Target, a bacterial NIF system FeS cluster assembly NifU N-terminal domain-containing protein (possibly a single domain of it): MQKNEYAENTDSLQKPKNMYRMNDPDGSAYIKGLCGDSMEMYLVIQDDFVKETSFFTDGCTVSIACGATVTMLAKGKRVMDVLRLSPADVLAVLPDLPEGNVHCAILAIMTLHKALADYLLSRQA

Starting binder, an antibody Fv: VH: EVQLVESGGGLVQPGGSLRLSCSASGFTFSIFAMHWVRQVPGKGLVWISFTNSNDDEKAYADSVRGRFIISRDNAKNTLYLEMNNLRGEDTAVYYCARLGFFSADWGQGTLVTVSS VL: DIQLTQSPDSLAVSLGERATINCKSSQSLLDDDLGVNLLNWYQQRPGQPPRLLIHWGSNRASGVPDRFSGSGFGTDFTLTITSLQAEDVAIYYCQQSLSNPYTFGQGTKLEIK

This is the structural model for those sequences.
Amino acid sequence: MQKNEYAENTDSLQKPKNMYRMNDPDGSAYIKGLCGDSMEMYLVIQDDFVKETSFFTDGCTVSIACGATVTMLAKGKRVMDVLRLSPADVLAVLPDLPEGNVHCAILAIMTLHKALADYLLSRQA
Amino acid sequence: EVQLVESGGGLVQPGGSLRLSCSASGFTFSIFAMHWVRQVPGKGLVWISFTNSNDDEKAYADSVRGRFIISRDNAKNTLYLEMNNLRGEDTAVYYCARLGFFSADWGQGTLVTVSS
Amino acid sequence: DIQLTQSPDSLAVSLGERATINCKSSQSLLDDDLGVNLLNWYQQRPGQPPRLLIHWGSNRASGVPDRFSGSGFGTDFTLTITSLQAEDVAIYYCQQSLSNPYTFGQGTKLEIK
Repeated sequence: MQKNEYAENTDSLQKPKNMYRMNDPDGSAYIKGLCGDSMEMYLVIQDDFVKETSFFTDGCTVSIACGATVTMLAKGKRVMDVLRLSPADVLAVLPDLPEGNVHCAILAIMTLHKALADYLLSRQA
Repeated sequence: EVQLVESGGGLVQPGGSLRLSCSASGFTFSIFAMHWVRQVPGKGLVWISFTNSNDDEKAYADSVRGRFIISRDNAKNTLYLEMNNLRGEDTAVYYCARLGFFSADWGQGTLVTVSS
Repeated sequence: DIQLTQSPDSLAVSLGERATINCKSSQSLLDDDLGVNLLNWYQQRPGQPPRLLIHWGSNRASGVPDRFSGSGFGTDFTLTITSLQAEDVAIYYCQQSLSNPYTFGQGTKLEIK
């Protein structure tokens, strides 16, 4: 199946594989940071584990790296372990993150946690 | 300001040994992997070795494996390269480098000459 | 080991013109976890250590003029220098950081015609 193959392949060739807006996630979130950058997170959760993740950002390359890192760290973890992820975990993967861009790691973690909260609240009848 | 300063280069005979040091300042040394890269005068850059932040995962180019030992002392902010059984082809400028995702920092280099 | 082959080995370009340097990798430099190409470009002026110009295939490092740009994906990468300046005389290297041992291209010497 190759619908919009040329345009989609061109875009995906320049972006992380999981940088896309997911249809029908179990939890999702959007946050617009103070500097105008936005971050979106999407989670598929099965049996109390994060099975799939995706993100989208209109920010710079550092924002993309942070979103990719946060979703990589969350994938395969139990929901409660994802709640323990922090900006420090992102900095451990990206230790040369410029000081002026630490807010990108914070935004990514906040968006992840908000997406998880969305999931938890949606489980209530 | 990030600074990397190599020392310990010099003239040595084939089969001899040298220990290079790289003093780091201006960043939290203990959380970064560090690298050695060499350059034969007039030639290109050749990666030699790296060690991770905890000094427990290391890699070497085939040309130096078994002869060179990379190590670090995080308390002293210092990276080391112990070079044994030196050969003429080891003659080069040796650079200490921090090769990150968003930035790279290099020292000025120290010259090692292996000649009889 | 991942081999990087640059072309051309040297080139001479008039001031104000465009220079194009290619780098070909023996295998894909795409990091599956991060979704980015781990291909860097360095400038080395005579008597100086290397200076990072481009990381992740296309992202300019801090302080690098807009006339430097990188492009490419997977195995084929290009460094483009527009409006060539006298200070751009240097040797340019591509370098991969996907897997150990990290490797460099053989270098491309850029001169003013």

HC and LC mark the binder's heavy and light chains, each numbered sequentially rather than by an antibody scheme. All structures and outcomes here are computed predictions, unverified by measurement.

The site combines a helical face of the target (T61 to M72) with two loop segments, around K15 to K17 and L94 to P98. At the start, HC F32, F101, F102 and S103 gather around target D96 and its neighbors. LC W56 and N59 meet the helix near target T61, and LC D33 rests against target M72.

## Candidate 1: LC G35F

LC G35F puts an aromatic ring on a CDR-L1 glycine that only grazes target K15, P16 and K17. When the edit is modeled, the complex with the target is destabilized. No reliable pose emerges, so there are no new contacts to read. The ring may crowd the target loop, or CDR-L1 may need the backbone freedom of glycine. The starting design remains the running best.

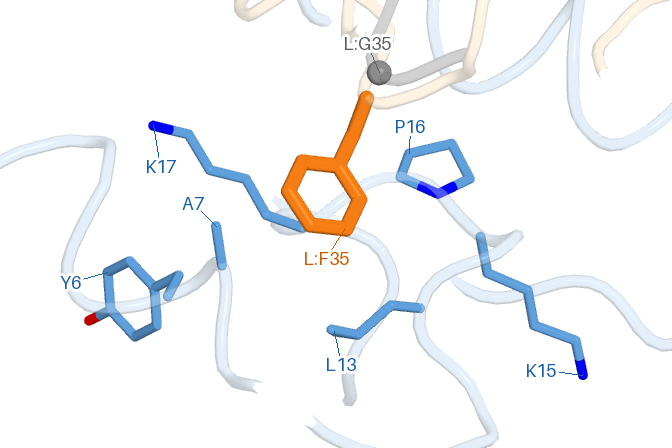
LC G35F near target K15, P16 and K17, with the old side chain in gray, the new one in orange and target residues in blue. Each close-up shows one of several predicted models, with close polar atoms joined by dashes; a bond that most other predictions lack is treated as absent in the text.

## Candidate 2: HC F102I

HC F102, in CDR-H3, lies against target V62, A65, L94, D96, L97 and P98, and its backbone hydrogen-bonds to D96. Probably, HC F102I leaves the binder binding the target far less tightly, according to the model. The variant cannot be placed with confidence. Isoleucine is also hydrophobic, but its shorter, branched side chain likely cannot span this mostly nonpolar pocket as a flat ring does. The edit is dropped.

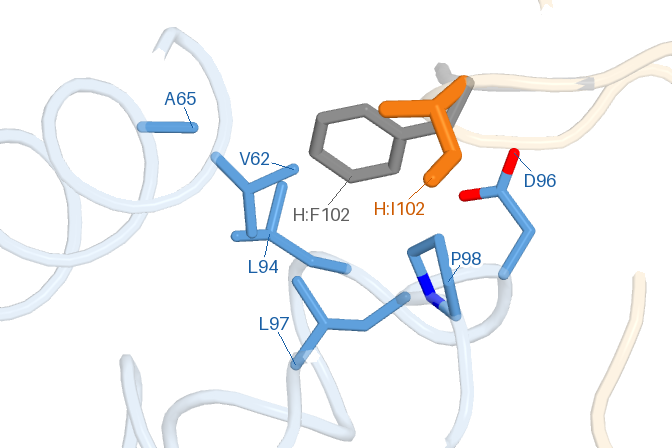
HC F102I laid onto the earlier pose, among target V62, A65, L94, D96, L97 and P98.

## Candidate 3: LC G35I

LC G35I returns to the glycine that skims target K15 to K17, this time with a β-branched side chain. Following the edit, this binder is predicted to bind the target much less tightly. Its pose is again uncertain. Both an aromatic and an aliphatic replacement fare badly, which suggests little room for bulk or a backbone shape that suits glycine. LC G35 stays.

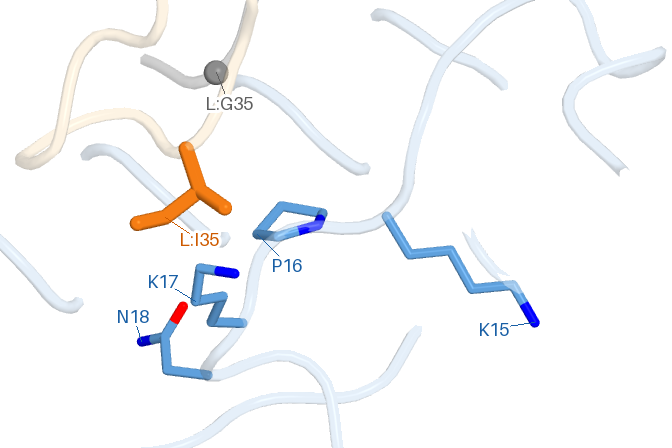
LC G35I beside target K15, P16, K17 and N18.

## Candidate 4: LC L34K

LC L34, also in CDR-L1, makes glancing contact with target P16, A68 and T69. In the prediction, LC L34K is likely a major setback. The model settles on no dependable arrangement. A plausible cause is that lysine brings a positive charge to a largely nonpolar patch with no acidic partner. The starting design is kept.

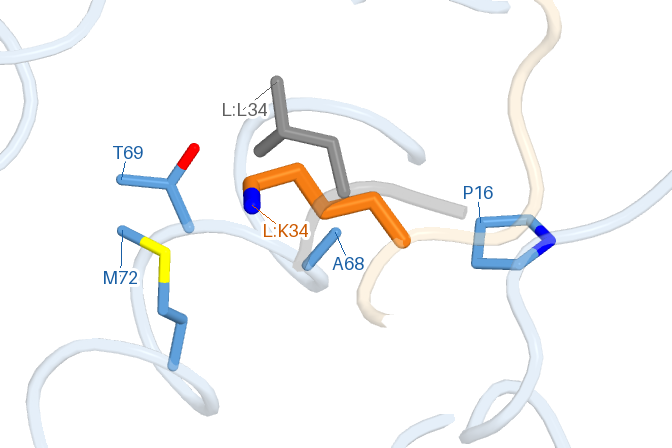
LC L34K laid onto the earlier pose, near target P16, A68, T69 and M72.

## Candidate 5: LC L30F

LC L30F enlarges a CDR-L1 leucine that just brushes target K17. From the model, it seems that this variant binds the target more strongly than the running best.

The new ring lies against target Q14, and the pose shifts. Framework residue LC F73 now meets Q14 too, and LC D32 forms a backbone-to-backbone hydrogen bond with target K17, while HC F102 loses touch with target A65. Aromatic faces pack well against a glutamine side chain, and the gain may come from seating the light chain more fully on this loop. LC L30F is carried forward.

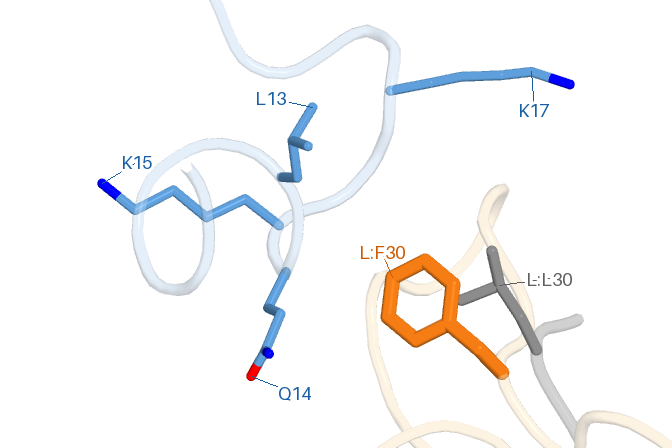
LC L30F with target L13, Q14, K15 and K17.

## Candidate 6: HC F101Y

HC F101Y adds a hydroxyl to a CDR-H3 ring that rests on target L94, at a residue whose backbone hydrogen-bonds to target D96. Versus the running best, the variant is computed to bind better.

Tyrosine keeps both interactions, and elsewhere the backbone of LC G72 gains a hydrogen bond to target Q14. The hydroxyl has no evident target partner, so the local contacts do not explain the gain. HC F101Y joins LC L30F in the running best.

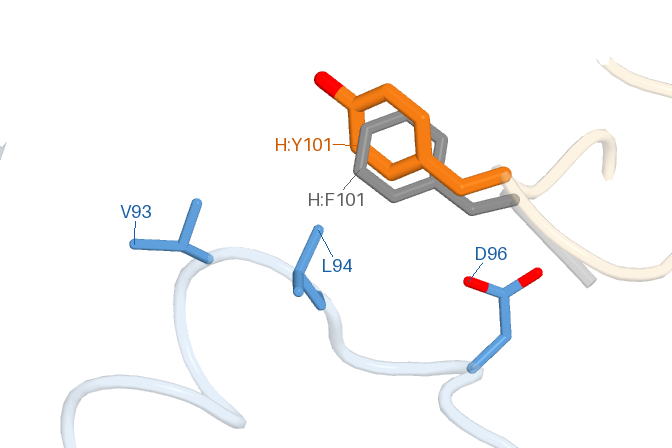
HC F101Y beside target V93, L94 and D96.

## Candidate 7: HC F102L

HC F102L replaces the ring that now sits among target V62, L94, D96, L97 and P98. When the edit is modeled, the complex is severely destabilized, and no trustworthy pose remains. Leucine lacks the β-branch of isoleucine yet also does poorly, so the pocket probably calls for the size and flatness of phenylalanine, beyond hydrophobicity alone. HC F102 stays.

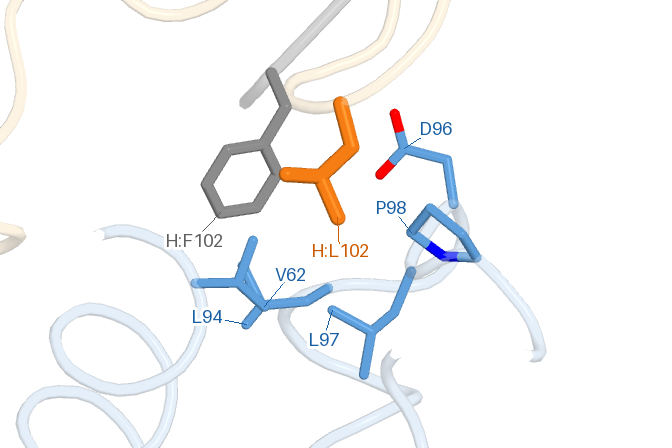
HC F102L among target V62, L94, D96, L97 and P98.

## Candidate 8: LC L34W

In the current pose, LC L34 loosely borders target P16, I64, A68, T69 and M72. Probably, LC L34W leaves the binder with a much weaker predicted hold on the target. The model finds no convincing placement. Tryptophan suits a nonpolar surface chemically, but its double ring may be too large for this space. The running best is unchanged.

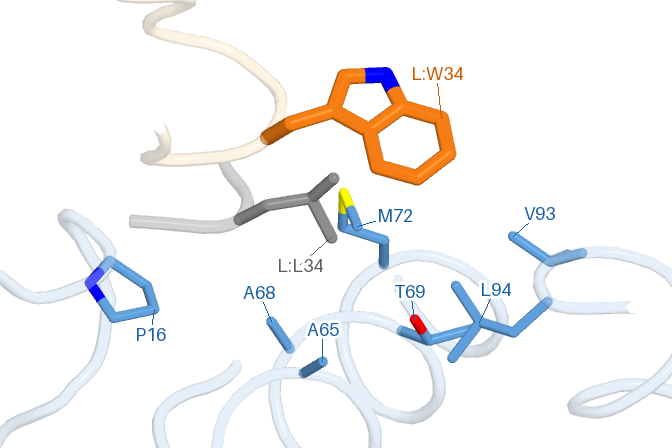
LC L34W laid onto the earlier pose, near target P16, A65, A68, T69, M72, V93 and L94.

## Candidate 9: LC L34F

LC L34F puts a single ring in place of the same leucine, with its light contacts to target P16 and the helix. Following the edit, this binder is expected to bind the target more tightly.

The phenylalanine packs against target A65, M72 and L94, linking the helix to the loop that CDR-H3 holds. LC D32 gains a salt bridge to target K17, while the hydrogen bond from LC G72 to target Q14 disappears. The ring appears to fill a space that leucine leaves partly empty and tryptophan overfills. The running best becomes LC L30F + LC L34F + HC F101Y.

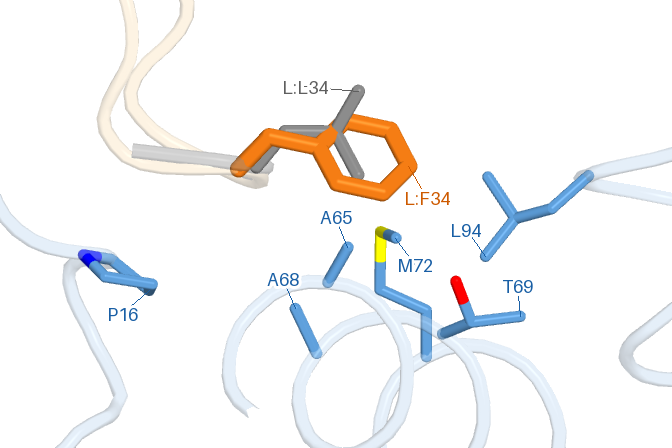
LC L34F with target P16, A65, A68, T69, M72 and L94.

## Candidate 10: HC S30R

HC S30, in CDR-H1, has no lasting contact with the target. HC S30R is likely a wash for predicted binding. Arginine finds no consistent partner either, and presumably points into solvent, where its length and charge matter little. The edit is not carried forward.

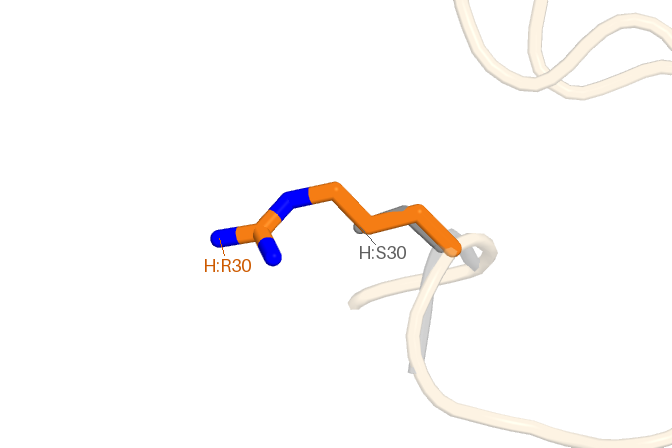
HC S30R, with no target residue close enough to be drawn.

## Candidate 11: HC Y101G

HC Y101G removes the ring that lies on target L94, at a position whose backbone bonds to target D96. It seems that this variant binds the target far less strongly than the running best in the model, which yields no credible pose. Glycine could in principle keep the backbone bond, but it gives up the packing and may loosen CDR-H3. That phenylalanine and tyrosine are both accommodated points to the ring as the useful feature. HC Y101 stays.

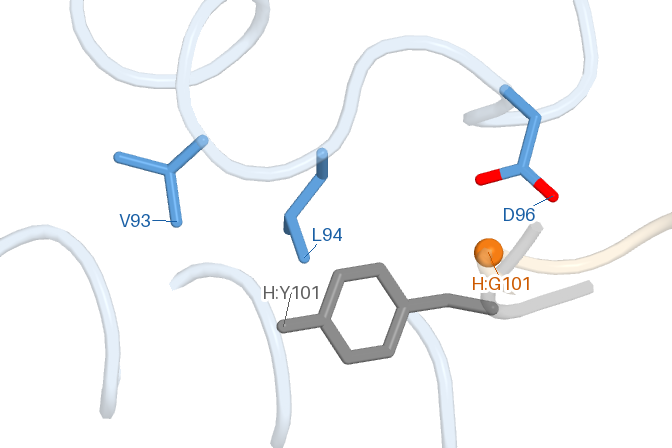
HC Y101G laid onto the earlier pose, beside target V93, L94 and D96.

## Candidate 12: HC F32Q

HC F32Q swaps a CDR-H1 ring, packed against target P95 and D96, for a polar amide. Versus the running best, the variant is predicted to bind far worse. The binder adopts a different pose, in which the glutamine hydrogen-bonds to the backbone of target V93. That bond apparently cannot replace the broad contact between an aromatic ring and proline, which may help set the binder's orientation. The edit is dropped.

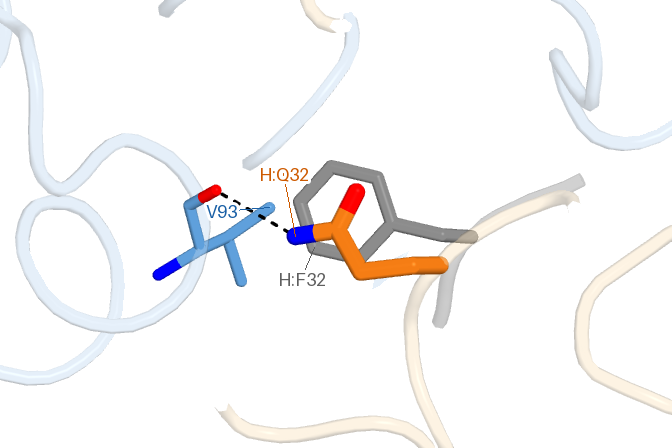
HC F32Q near target V93, with the old binder laid onto the new pose.

## Candidate 13: HC S103G

HC S103, in CDR-H3, hydrogen-bonds to target D96 through both backbone and side chain. When HC S103G is modeled, the complex is strongly destabilized.

The backbone bond survives, but the side-chain bond is gone and the pose shifts. HC F102 regains target A65, while LC D33 comes away from target M72. The serine hydroxyl is a good partner for aspartate and likely helps fix the loop in register, and glycine may add unhelpful flexibility. HC S103 stays.

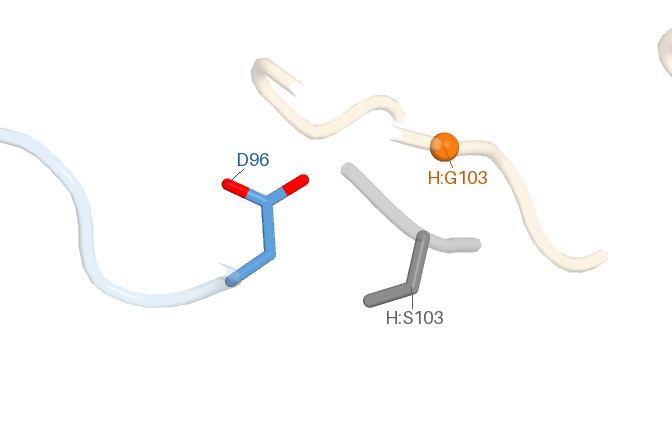
HC S103G next to target D96.

## Candidate 14: LC F34I

LC F34I replaces the ring that packs against target A65, M72 and L94. Probably, the edit leaves the binder binding much less tightly in the modeled complex. Isoleucine only skims target P16, I64, A65, A68 and M72 and no longer reaches L94, and LC D33 loses its contact with M72. Like leucine, it seems too small to fill the space. LC F34 is kept.

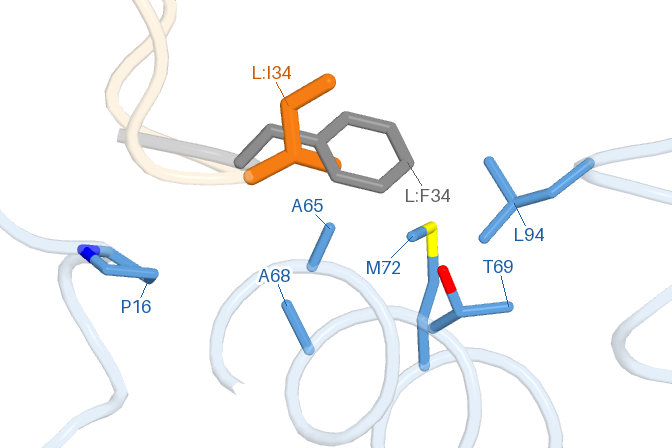
LC F34I with target P16, A65, A68, T69, M72 and L94.

## Candidate 15: LC F34Q

LC F34Q puts an amide in place of the same ring between target A65, M72 and L94. Following the edit, this binder is predicted to bind the target far less tightly, and its placement becomes uncertain. As with lysine, a flexible side chain with a polar tip is probably a poor match for these nonpolar neighbors. The edit is dropped.

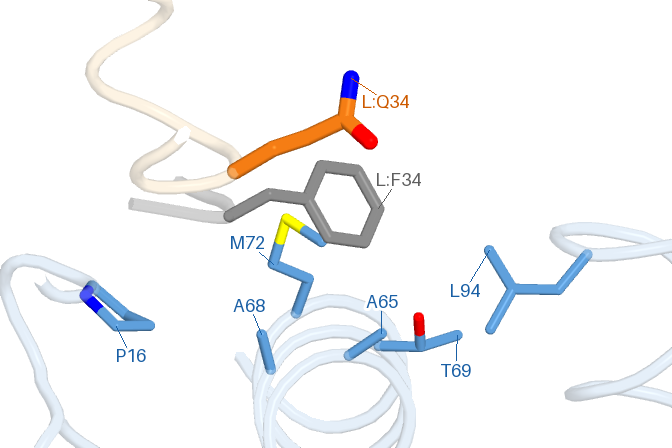
LC F34Q laid onto the earlier pose, near target P16, A65, A68, T69, M72 and L94.

## The final design

The best design overall is LC L30F + LC L34F + HC F101Y. It is predicted to bind far better than the starting design, with a confidently modeled interface.

Final sequence: VH: EVQLVESGGGLVQPGGSLRLSCSASGFTFSIFAMHWVRQVPGKGLVWISFTNSNDDEKAYADSVRGRFIISRDNAKNTLYLEMNNLRGEDTAVYYCARLGYFSADWGQGTLVTVSS VL: DIQLTQSPDSLAVSLGERATINCKSSQSLFDDDFGVNLLNWYQQRPGQPPRLLIHWGSNRASGVPDRFSGSGFGTDFTLTITSLQAEDVAIYYCQQSLSNPYTFGQGTKLEIK

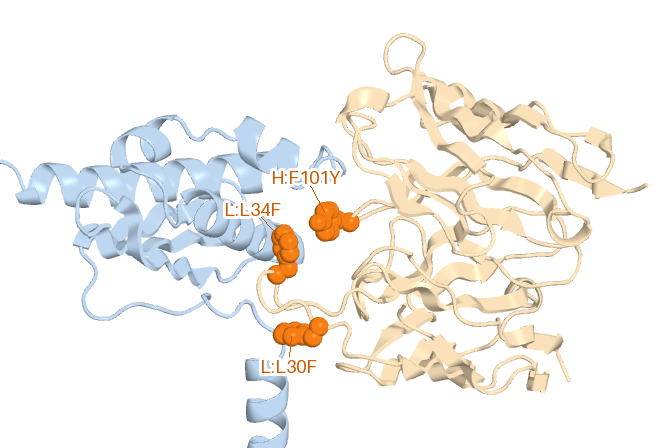
The whole final complex, with the target in pale blue, the binder in pale orange and the side chains that differ from the start as orange spheres.

## What this target wants

On the target loop from L94 to P98, the predictions favor aromatic packing around a hydrogen-bonded D96. That means phenylalanine at HC 32 against P95, phenylalanine at HC 102 in the pocket that extends to target V62, and a ring at HC 101 on L94, preferably tyrosine. The backbone of HC 101 to 103 and the hydroxyl of HC S103 hold D96.

On the light chain, they favor phenylalanine at LC 34 between target A65, M72 and L94, and phenylalanine at LC 30 against target Q14. In the final model, acidic LC D32 and D33 pair with target K17, and LC W56 and N59 meet target T61, though none of these positions is varied.

The predictions disfavor bulk at LC G35, aliphatic substitutes for HC F102, glutamine at HC 32, and glycine at HC 101 or 103. At LC 34 they disfavor polar, charged, smaller aliphatic and oversized side chains. Arginine at HC 30, away from the interface, offers no computed benefit.